Designing an antibody Fv against a Natrialbaceae TRAM domain-containing protein

Target sequence: MTELTIPRDAGTEEASALVKEHVAVGDKVEIREADRTGGDDVAMTGEVTGIEPGYLELDGQSPKNGSPRYDEIRTVTRVDAETGGH

Starting Fv, with heavy (HC) and light (LC) chains each numbered sequentially: VH: QVQLVQSGAEVKKPGSSVKVSCKASGGTLSVYVVGWVRQAPGQGLEWVGSVYPLDGETNYARKFQGRVTITADKSSNIAYMELTSLRFEDTAVYYCARAPILTDVTVDNAPSLRITVWGQGTTVTVSS VL: QSALTQPPSASGSPGQSVTISCTGTYNNIGRANFVSWYQQHAGKVPKLMIFEVSRRPSGVPDRFSGSKSGNTASLTVSGLQAEDEADYYCSSFDSSLGILVFGGGTKLTVL

This is the structural model for those sequences.
């Protein structure tokens, strides 16, 4: 499982470039975002269904509902299809 | 399209220094690791070292420690490698390269350098 | 001396398959799945062909494949074509040295 780290001061354009180099549509991924309340990072998992200009689409979901924005992502981990997180 | 454009060829005497530049265009260096790889005539690829431009952290191969300085200027999008106390065996093509920050989370976060973008190379010739 | 051992040469006829080996230690090839293969044509810069042992970058033909077993990684080029004639280098991170290491290279000749 290969984890891409996106530096905190990366802008949306830089973060999107890193993500596009790391994943393709159909990949299963685990995404970690900073918890806005200061707790542990929030993790989510899904299949990449789109690589949009401002966000990574997971499982066909909108950015309002389960698809992370590039500027909020701290890490992107590619996982094997049979070991995808839940 | 990202390109890494390096400074021109250099001819140096033993004991002198060389500083090679590497400028990114069509992309950035700031969120990547910038590495330097050399290739002596008729020989293979050899790692020299790297810098992380965001914090300036460096990693040098042991044989170059004390003689190499690798730096990056985030604002100009340029990285540098300076090699001092030059010897005849330092004659080589020196490549800059950039790589994303990658780790294997199943092996104690073992680091990886996947080099997808290379500079054109800079020939450094050390002769008397 | 290279930290990773490759045969100095390999050859095959068009349409055949050739496998290039890359042998290291438990501190590099044997430790993690971060083996890469680079192709270098004469006078050109290296090009990434395989990463993470077996993954291909976009644009690399599927006749290039990679694997590893223990401390040995392998690059297989099937359906050999004239343009595959080049030098091939494996690479891995070495945990004992704390740096990226390369193989000595293999010159692939298409007969």
């Amino acid at each position: 499982m290969t984890e891409l780290t996106i530096p905190r001061d990366a802008g949306t354009e830089e973060a999107s470039a890193l993500v596009k180099e790391h994943v393709a549509v159909g990949d299963k991924v685990e995404i970690r975002e900073a918890d806005r309340t200061g707790g542990d990072d929030v993790a989510m998992t899904g299949e990449v269904t789109g690589i949009e200009p401002g966000y990574l689409e997971l499982d066909g979901q909108s950015p309002k509902n389960g698809s992370p924005r590039y500027d909020e992502i701290r890490t992107v981990t590619r996982v094997d299809a049979e070991t995808g997180g839940h | 399209q990202v390109q890494l454009v390096q400074s021109g060829a250099e001819v140096k005497k033993p004991g002198s220094s060389v500083k090679v530049s590497c400028k990114a265009s069509g992309g950035t260096l700031s969120v990547y690791v910038v590495g330097w790889v050399r290739q002596a005539p008729g020989q293979g690829l050899e790692w020299v070292g790297s810098v992380y431009p965001l914090d300036g952290e460096t990693n040098y191969a042991r044989k170059f420690q004390g003689r190499v300085t690798i730096t990056a200027d985030k604002s100009s999008n340029i990285a540098y490698m300076e090699l001092t106390s030059l010897r005849f065996e330092d004659t080589a093509v020196y490549y800059c390269a950039r790589a994303p920050i990658l780790t294997d989370v199943t092996v104690d976060n073992a680091p990886s350098l996947r080099i997808t973008v290379w500079g054109q190379g800079t020939t450094v010739t050390v002769s008397s | 001396q290279s930290a990773l051992t490759q045969p100095p040469s390999a050859s095959g006829s068009p349409g055949q398959s050739v496998t290039i080996s890359c042998t290291g230690t438990y501190n590099n090839i044997g430790r993690a799945n971060f083996v890469s293969w680079y192709q270098q044509h004469a006078g050109k810069v290296p090009k990434l062909m395989i990463f993470e042992v077996s993954r291909r970058p976009s644009g690399v033909p599927d006749r290039f494949s990679g694997s590893k077993s223990g401390n040995t990684a392998s690059l297989t080029v099937s359906g050999l074509q004239a343009e595959d004639e080049a030098d091939y280098y494996c690479s891995s991170f070495d945990s004992s040295l704390g740096i990226l290491v390369f193989g000595g290279g293999t010159k692939l000749t298409v007969l």

All structures and binding outcomes here were computed, and none was checked by experiment.

1. Taken together, HC Ile101Leu and HC Arg114Val appeared to favor predicted binding. In CDR-H3, Ile101 had made a backbone hydrogen bond with target Thr5, whereas leucine only grazed that stretch. HC Arg114 had sat close to target Arg78, and valine made no lasting contact. Relief of repulsion between the two positive charges was a plausible reason, though neither replacement was tested alone. This mutant became the parent sequence.

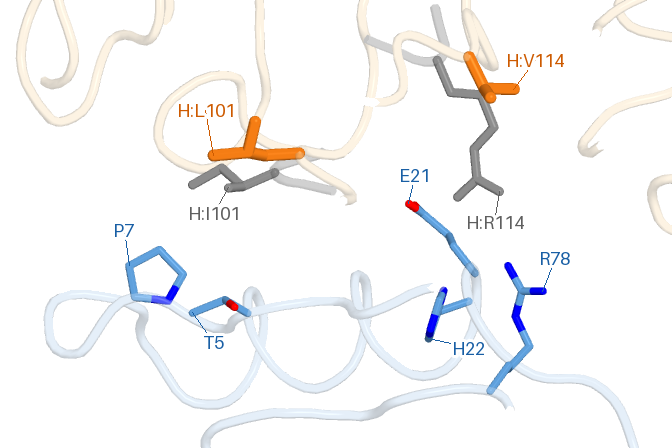
HC Ile101Leu and HC Arg114Val near target Thr5 and Arg78, with old side chains gray, new ones orange and target residues blue. Each close-up shows one of several predicted models, with close polar atoms joined by dashes; the discussion ignores those that don't recur across predictions.

2. With LC Leu97Glu, modelled binding was essentially unaffected. Neither side chain at this CDR-L3 position kept up any contact with the target, so the added charge presumably had nothing to act on. The parent sequence was kept.

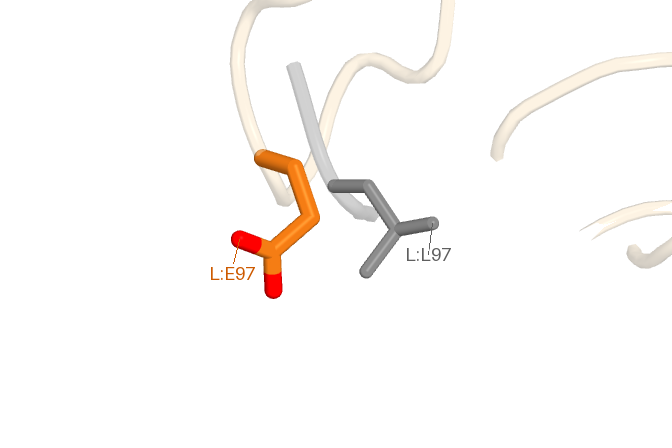
LC Leu97Glu, with no target residue near enough to draw.

3. With LC Phe34Trp and LC Glu52Asp, the binder was expected to bind less tightly. Phe34 in CDR-L1 had rested against target Thr2, and tryptophan lost that contact. In CDR-L2, the shorter aspartate kept the hydrogen bond to target Thr2 and the salt bridge to target Arg78, but no longer packed against the threonine. HC Thr106 also left target Met1. A looser fit around the target's N-terminus may have been the cost, and both replacements were dropped.

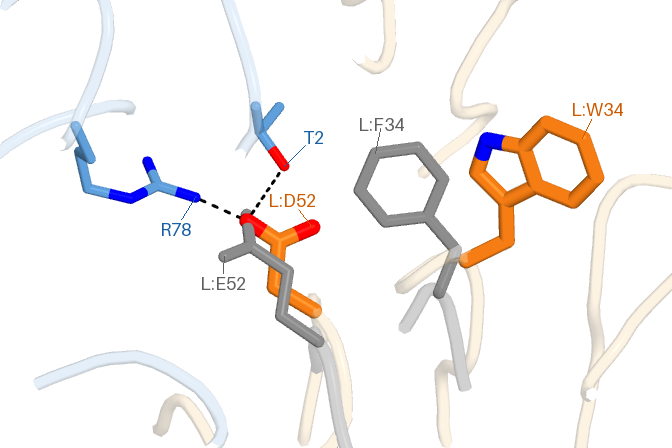
LC Phe34Trp and LC Glu52Asp beside target Thr2 and Arg78.

4. Carrying HC Leu102Thr and LC Arg55Ser, the Fv was predicted to be a much weaker binder than the parent sequence. Threonine in CDR-H3 kept leucine's contacts with target Thr2 and Leu4 and added Glu3. LC Arg55 in CDR-L2 had formed a salt bridge with target Asp27 and lain against target Arg78 despite their like charges; serine held neither. HC Thr106 again lost target Met1. The missing bridge was a likely contributor, although a more polar HC position 102 could also have hurt.

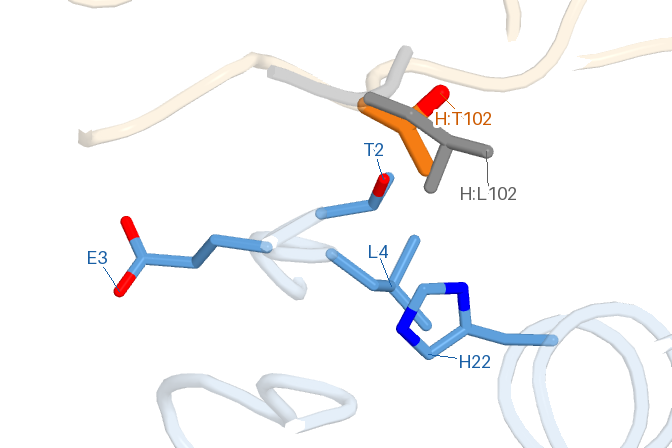
HC Leu102Thr with target Thr2, Glu3, Leu4 and His22.

5. HC Pro100Leu made predicted binding stronger. The CDR-H3 proline had only brushed target Leu18, while leucine settled against Glu21 on the same helix. New hydrogen bonds also appeared from HC Thr116 to target Glu21 and from HC Thr103 to the backbone of target Glu3. Leucine reaches farther than proline and frees the backbone, which may have let the whole loop seat better. This mutant became the parent sequence.

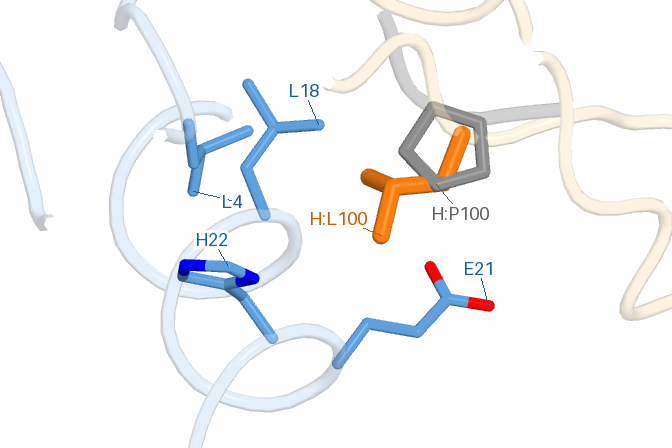
HC Pro100Leu among target Leu4, Leu18, Glu21 and His22.

6. With HC Leu102Phe and HC Val105Asp, predicted affinity fell far below that of the parent sequence. Leu102 had nestled against target Thr2, Leu4 and His22. HC Val105 had paired its backbone with target Met1 and touched Met1 and Glu3. The mutant could not be placed reliably on the target, so its contacts were unknown. Crowding by the ring or repulsion between aspartate and target Glu3 were both possible.

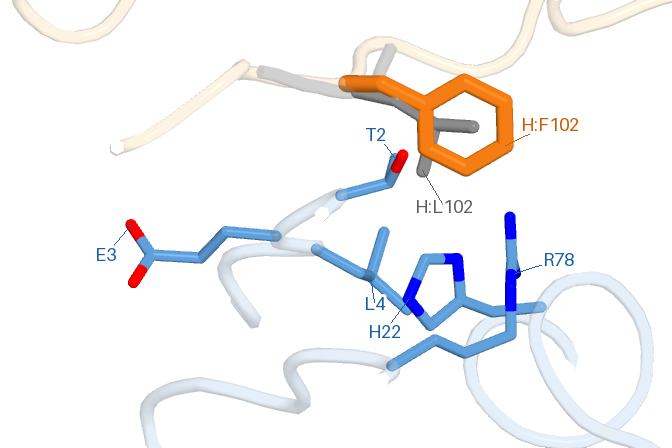
HC Leu102Phe shown with target Thr2, Glu3, Leu4 and His22.

7. As a pair, HC Leu100Phe and HC Leu101Arg appeared to disfavor binding in the model. Phenylalanine extended leucine's contact with target Glu21 to Leu4, Leu18 and His22 as well. The arginine, like the leucine before it, only skimmed target Leu4. These contacts did not explain the decline, but they showed that touching more of the target need not improve a design. Neither replacement was kept.

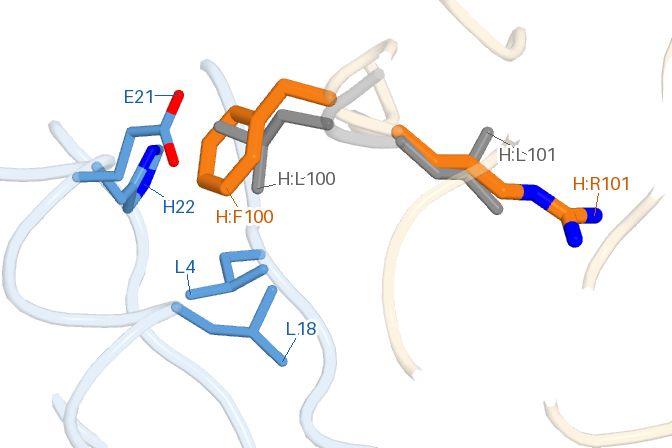
HC Leu100Phe and HC Leu101Arg near target Leu4, Leu18, Glu21 and His22.

8. Under HC Tyr32Ile, predicted binding suffered badly. This CDR-H1 tyrosine had lain across target Leu18 and Glu21 and hydrogen-bonded to the glutamate. Isoleucine kept only a faint touch on target Leu18, and a new contact between HC Leu100 and target Leu4 did not compensate. A short, branched side chain apparently could not cover the helix as the ring had.

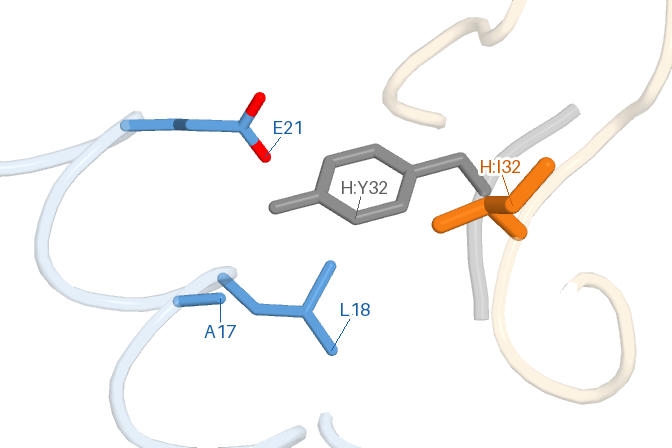
HC Tyr32Ile facing target Ala17, Leu18 and Glu21.

9. With HC Leu100His, the Fv was expected to bind far less tightly. Histidine still leaned on target Glu21 and even hydrogen-bonded to it. However, HC Thr116 lost its own bond to that glutamate, and HC Leu102 came away from target His22. A polar ring seemed a poor substitute for leucine here, perhaps because it disturbed its neighbors in the loop.

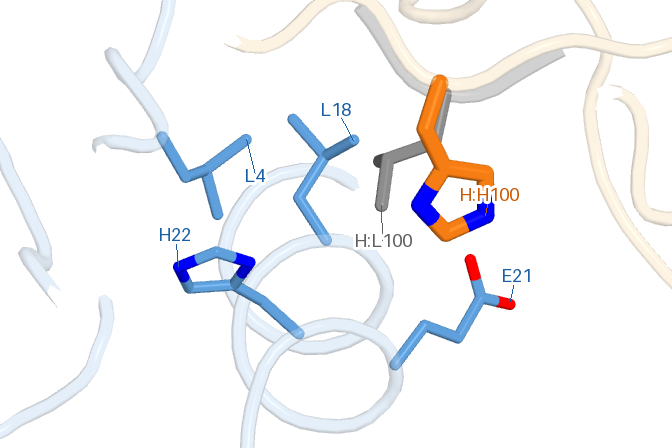
HC Leu100His with target Leu4, Leu18, Glu21 and His22.

10. Carrying HC Leu100Tyr and LC Glu52Tyr, the Fv was probably a far weaker binder than the parent sequence, by prediction. No trustworthy bound arrangement emerged. The replacements put a bulky ring where leucine had met target Glu21, and removed the acid that had engaged target Thr2 and Arg78. Either could have been responsible.

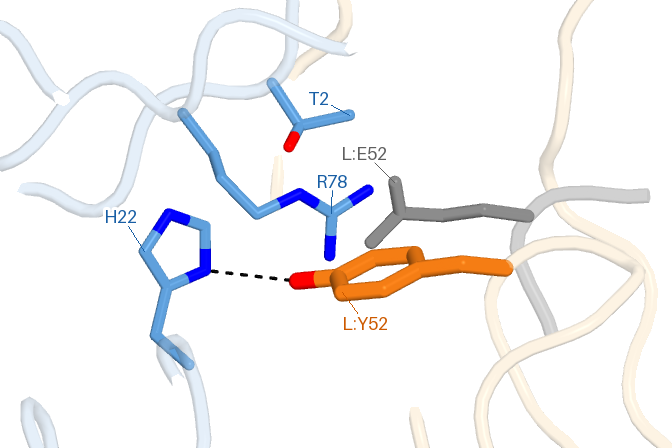
LC Glu52Tyr near target Thr2, His22 and Arg78.

11. HC Ser30Arg with HC Leu102Val made modelled binding stronger. Serine in CDR-H1 had hydrogen-bonded to target Glu14. Arginine formed salt bridges with both Glu14 and Asp9, a target loop residue whose backbone it also bonded. HC Val102 kept target Thr2 but gave up Leu4 and His22, while HC Leu100 picked up target Leu4. HC Thr103 lost its extra bond to target Glu3. A long positive side chain suited the acidic patch and plausibly drove the gain, though it was not isolated. This mutant became the parent sequence.

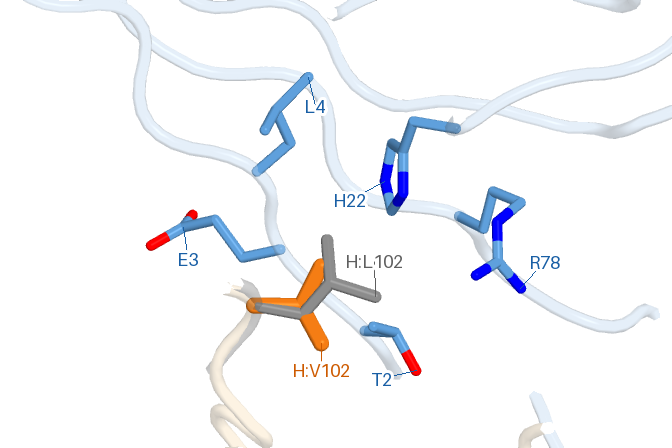
HC Leu102Val shown with target Thr2, Glu3, Leu4 and His22.

12. With HC Tyr32Lys and LC Arg55Gly, computed affinity dropped sharply relative to the parent sequence, and the model found no dependable way to dock the mutant. The tyrosine had covered target Leu18 and Glu21, with hydrogen bonds to Glu21 and the Ala17 backbone, and the arginine had bridged to target Asp27. Lysine might in principle have paired with the glutamate, but losing both the ring and the bridge was probably too much.

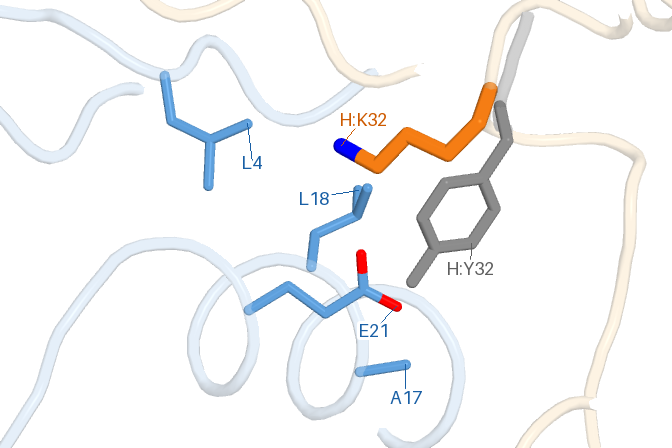
HC Tyr32Lys, overlaid on the parent sequence's pose, with target Leu4, Ala17, Leu18 and Glu21.

13. Taken together, HC Thr106Asn and LC Glu52Asp appeared roughly neutral for predicted binding. Asparagine in CDR-H3 loosened the contact with target Met1. Aspartate again gave up packing on target Thr2 while keeping the hydrogen bond to it and the bridge to target Arg78. Its tolerance here cast suspicion on LC Phe34Trp in mutant 3, although the backgrounds differed. The parent sequence stayed.

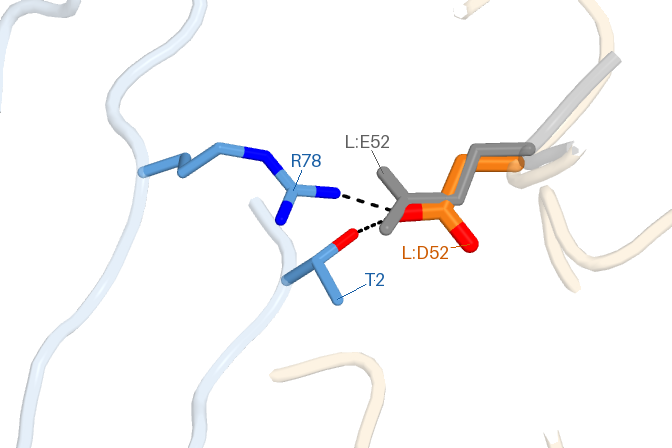
LC Glu52Asp beside target Thr2 and Arg78.

14. With HC Leu100Ser and HC Thr106Trp, modelled binding suffered heavily. In this parent sequence, Leu100 filled the space among target Leu4, Leu18, Glu21 and His22, whereas serine offered only a hydrogen bond to Glu21. HC Thr116 lost its bond to that glutamate, and HC Val102 gained target Leu4. Tryptophan lay against target Met1 as threonine had. Lost nonpolar packing was the likelier cause, though the tryptophan could not be cleared.

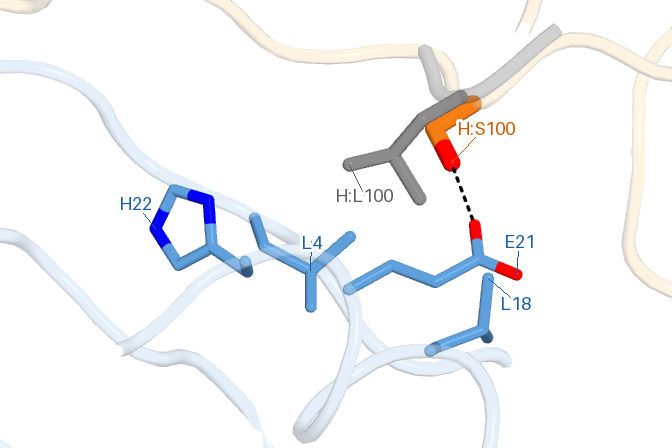
HC Leu100Ser among target Leu4, Leu18, Glu21 and His22.

15. With HC Tyr32Phe, the binder was expected to bind about as tightly as before. The hydrogen bonds to target Ala17 and Glu21 disappeared, but the ring still lay over Ala17, Leu18 and Glu21. Set beside mutant 8, this suggested that aromatic packing mattered much more than the hydroxyl. The parent sequence kept its tyrosine.

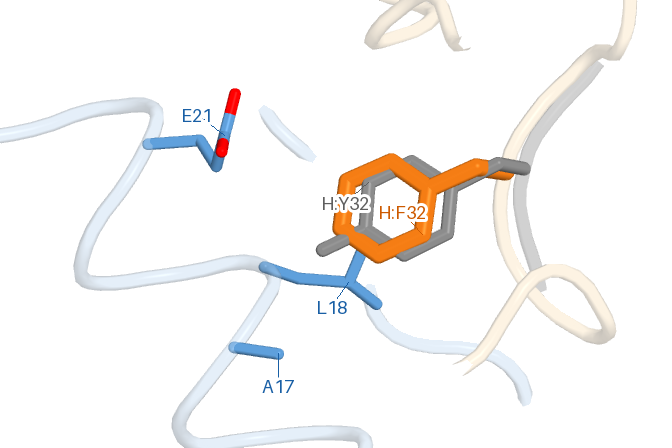
HC Tyr32Phe facing target Ala17, Leu18 and Glu21.

16. Carrying HC Thr116Arg, the Fv was predicted to bind much like the parent sequence. The CDR-H3 threonine had hydrogen-bonded to target Glu21. Arginine formed a salt bridge with it, pressed against it and bonded to its backbone, but HC Tyr32 lost its packing there. The gain and loss may have cancelled, and the replacement was not kept.

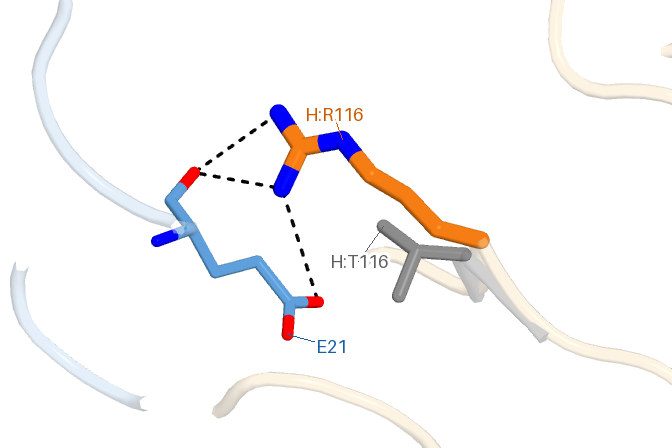
HC Thr116Arg next to target Glu21.

17. HC Arg98His with LC Arg55Tyr made predicted binding far weaker. Arg98 in CDR-H3 had formed a salt bridge with target Glu21, which the shorter, mostly uncharged histidine hardly reached. LC Tyr55 touched target Asp27 and Arg78 and removed the like-charge pairing, but turned the Asp27 bridge into a hydrogen bond. Losing the salt bridges probably explained the drop, in unknown shares.

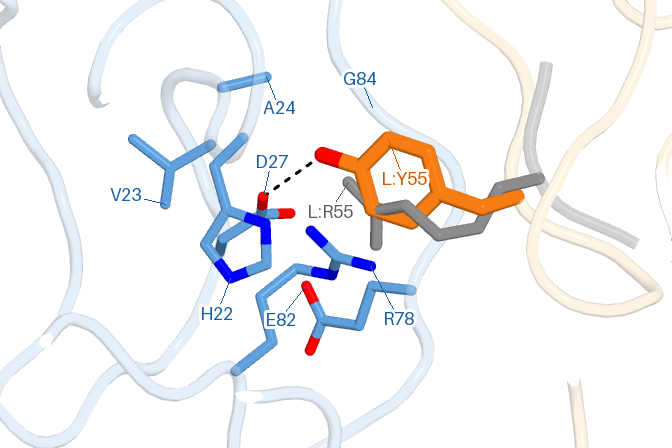
LC Arg55Tyr with target residues including His22, Asp27, Arg78 and Glu82.

The best design overall was mutant 11, which combined HC Ser30Arg, Pro100Leu, Ile101Leu, Leu102Val and Arg114Val with an unchanged LC. It had a confidently modelled interface and was predicted to bind far better than the starting Fv.

Final sequence: VH: QVQLVQSGAEVKKPGSSVKVSCKASGGTLRVYVVGWVRQAPGQGLEWVGSVYPLDGETNYARKFQGRVTITADKSSNIAYMELTSLRFEDTAVYYCARALLVTDVTVDNAPSLVITVWGQGTTVTVSS VL: QSALTQPPSASGSPGQSVTISCTGTYNNIGRANFVSWYQQHAGKVPKLMIFEVSRRPSGVPDRFSGSKSGNTASLTVSGLQAEDEADYYCSSFDSSLGILVFGGGTKLTVL

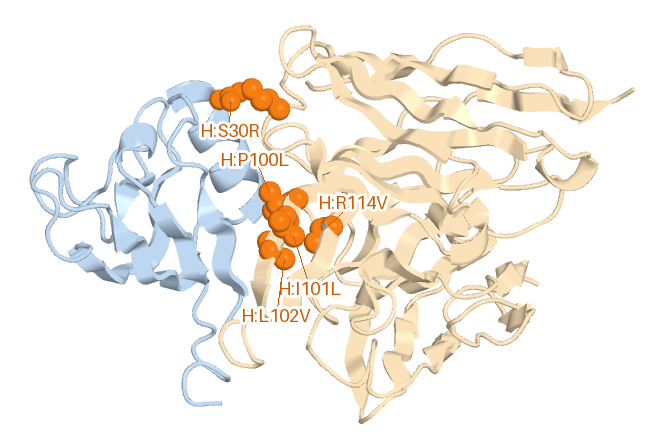
The whole final complex, with the target pale blue, the binder pale orange and the side chains changed from the start as orange spheres.

On the target's helix, the predictions favored an aromatic ring at HC 32 and leucine at HC 100, the positions best supported by single replacements. They also favored designs with arginines facing the target's acids: HC 30 at Asp9 and Glu14, HC 98 at Glu21, and LC 55 at Asp27. Along the target's N-terminus, the preferred designs kept backbone pairing through HC Thr103 and Val105, an aliphatic residue at HC 102, phenylalanine at LC 34, and an acid at LC 52 for target Thr2 and Arg78. That evidence was less direct, since the replacements there came in pairs.

The predictions argued against losing the ring at HC 32, putting polar or aromatic residues at HC 100, and giving up those salt bridges. A positive charge near target Arg78 seemed best avoided unless, like LC Arg55, it had an acidic partner. Extra contacts were not enough in themselves, particularly at target Glu21, where new bonds tended to displace existing interactions.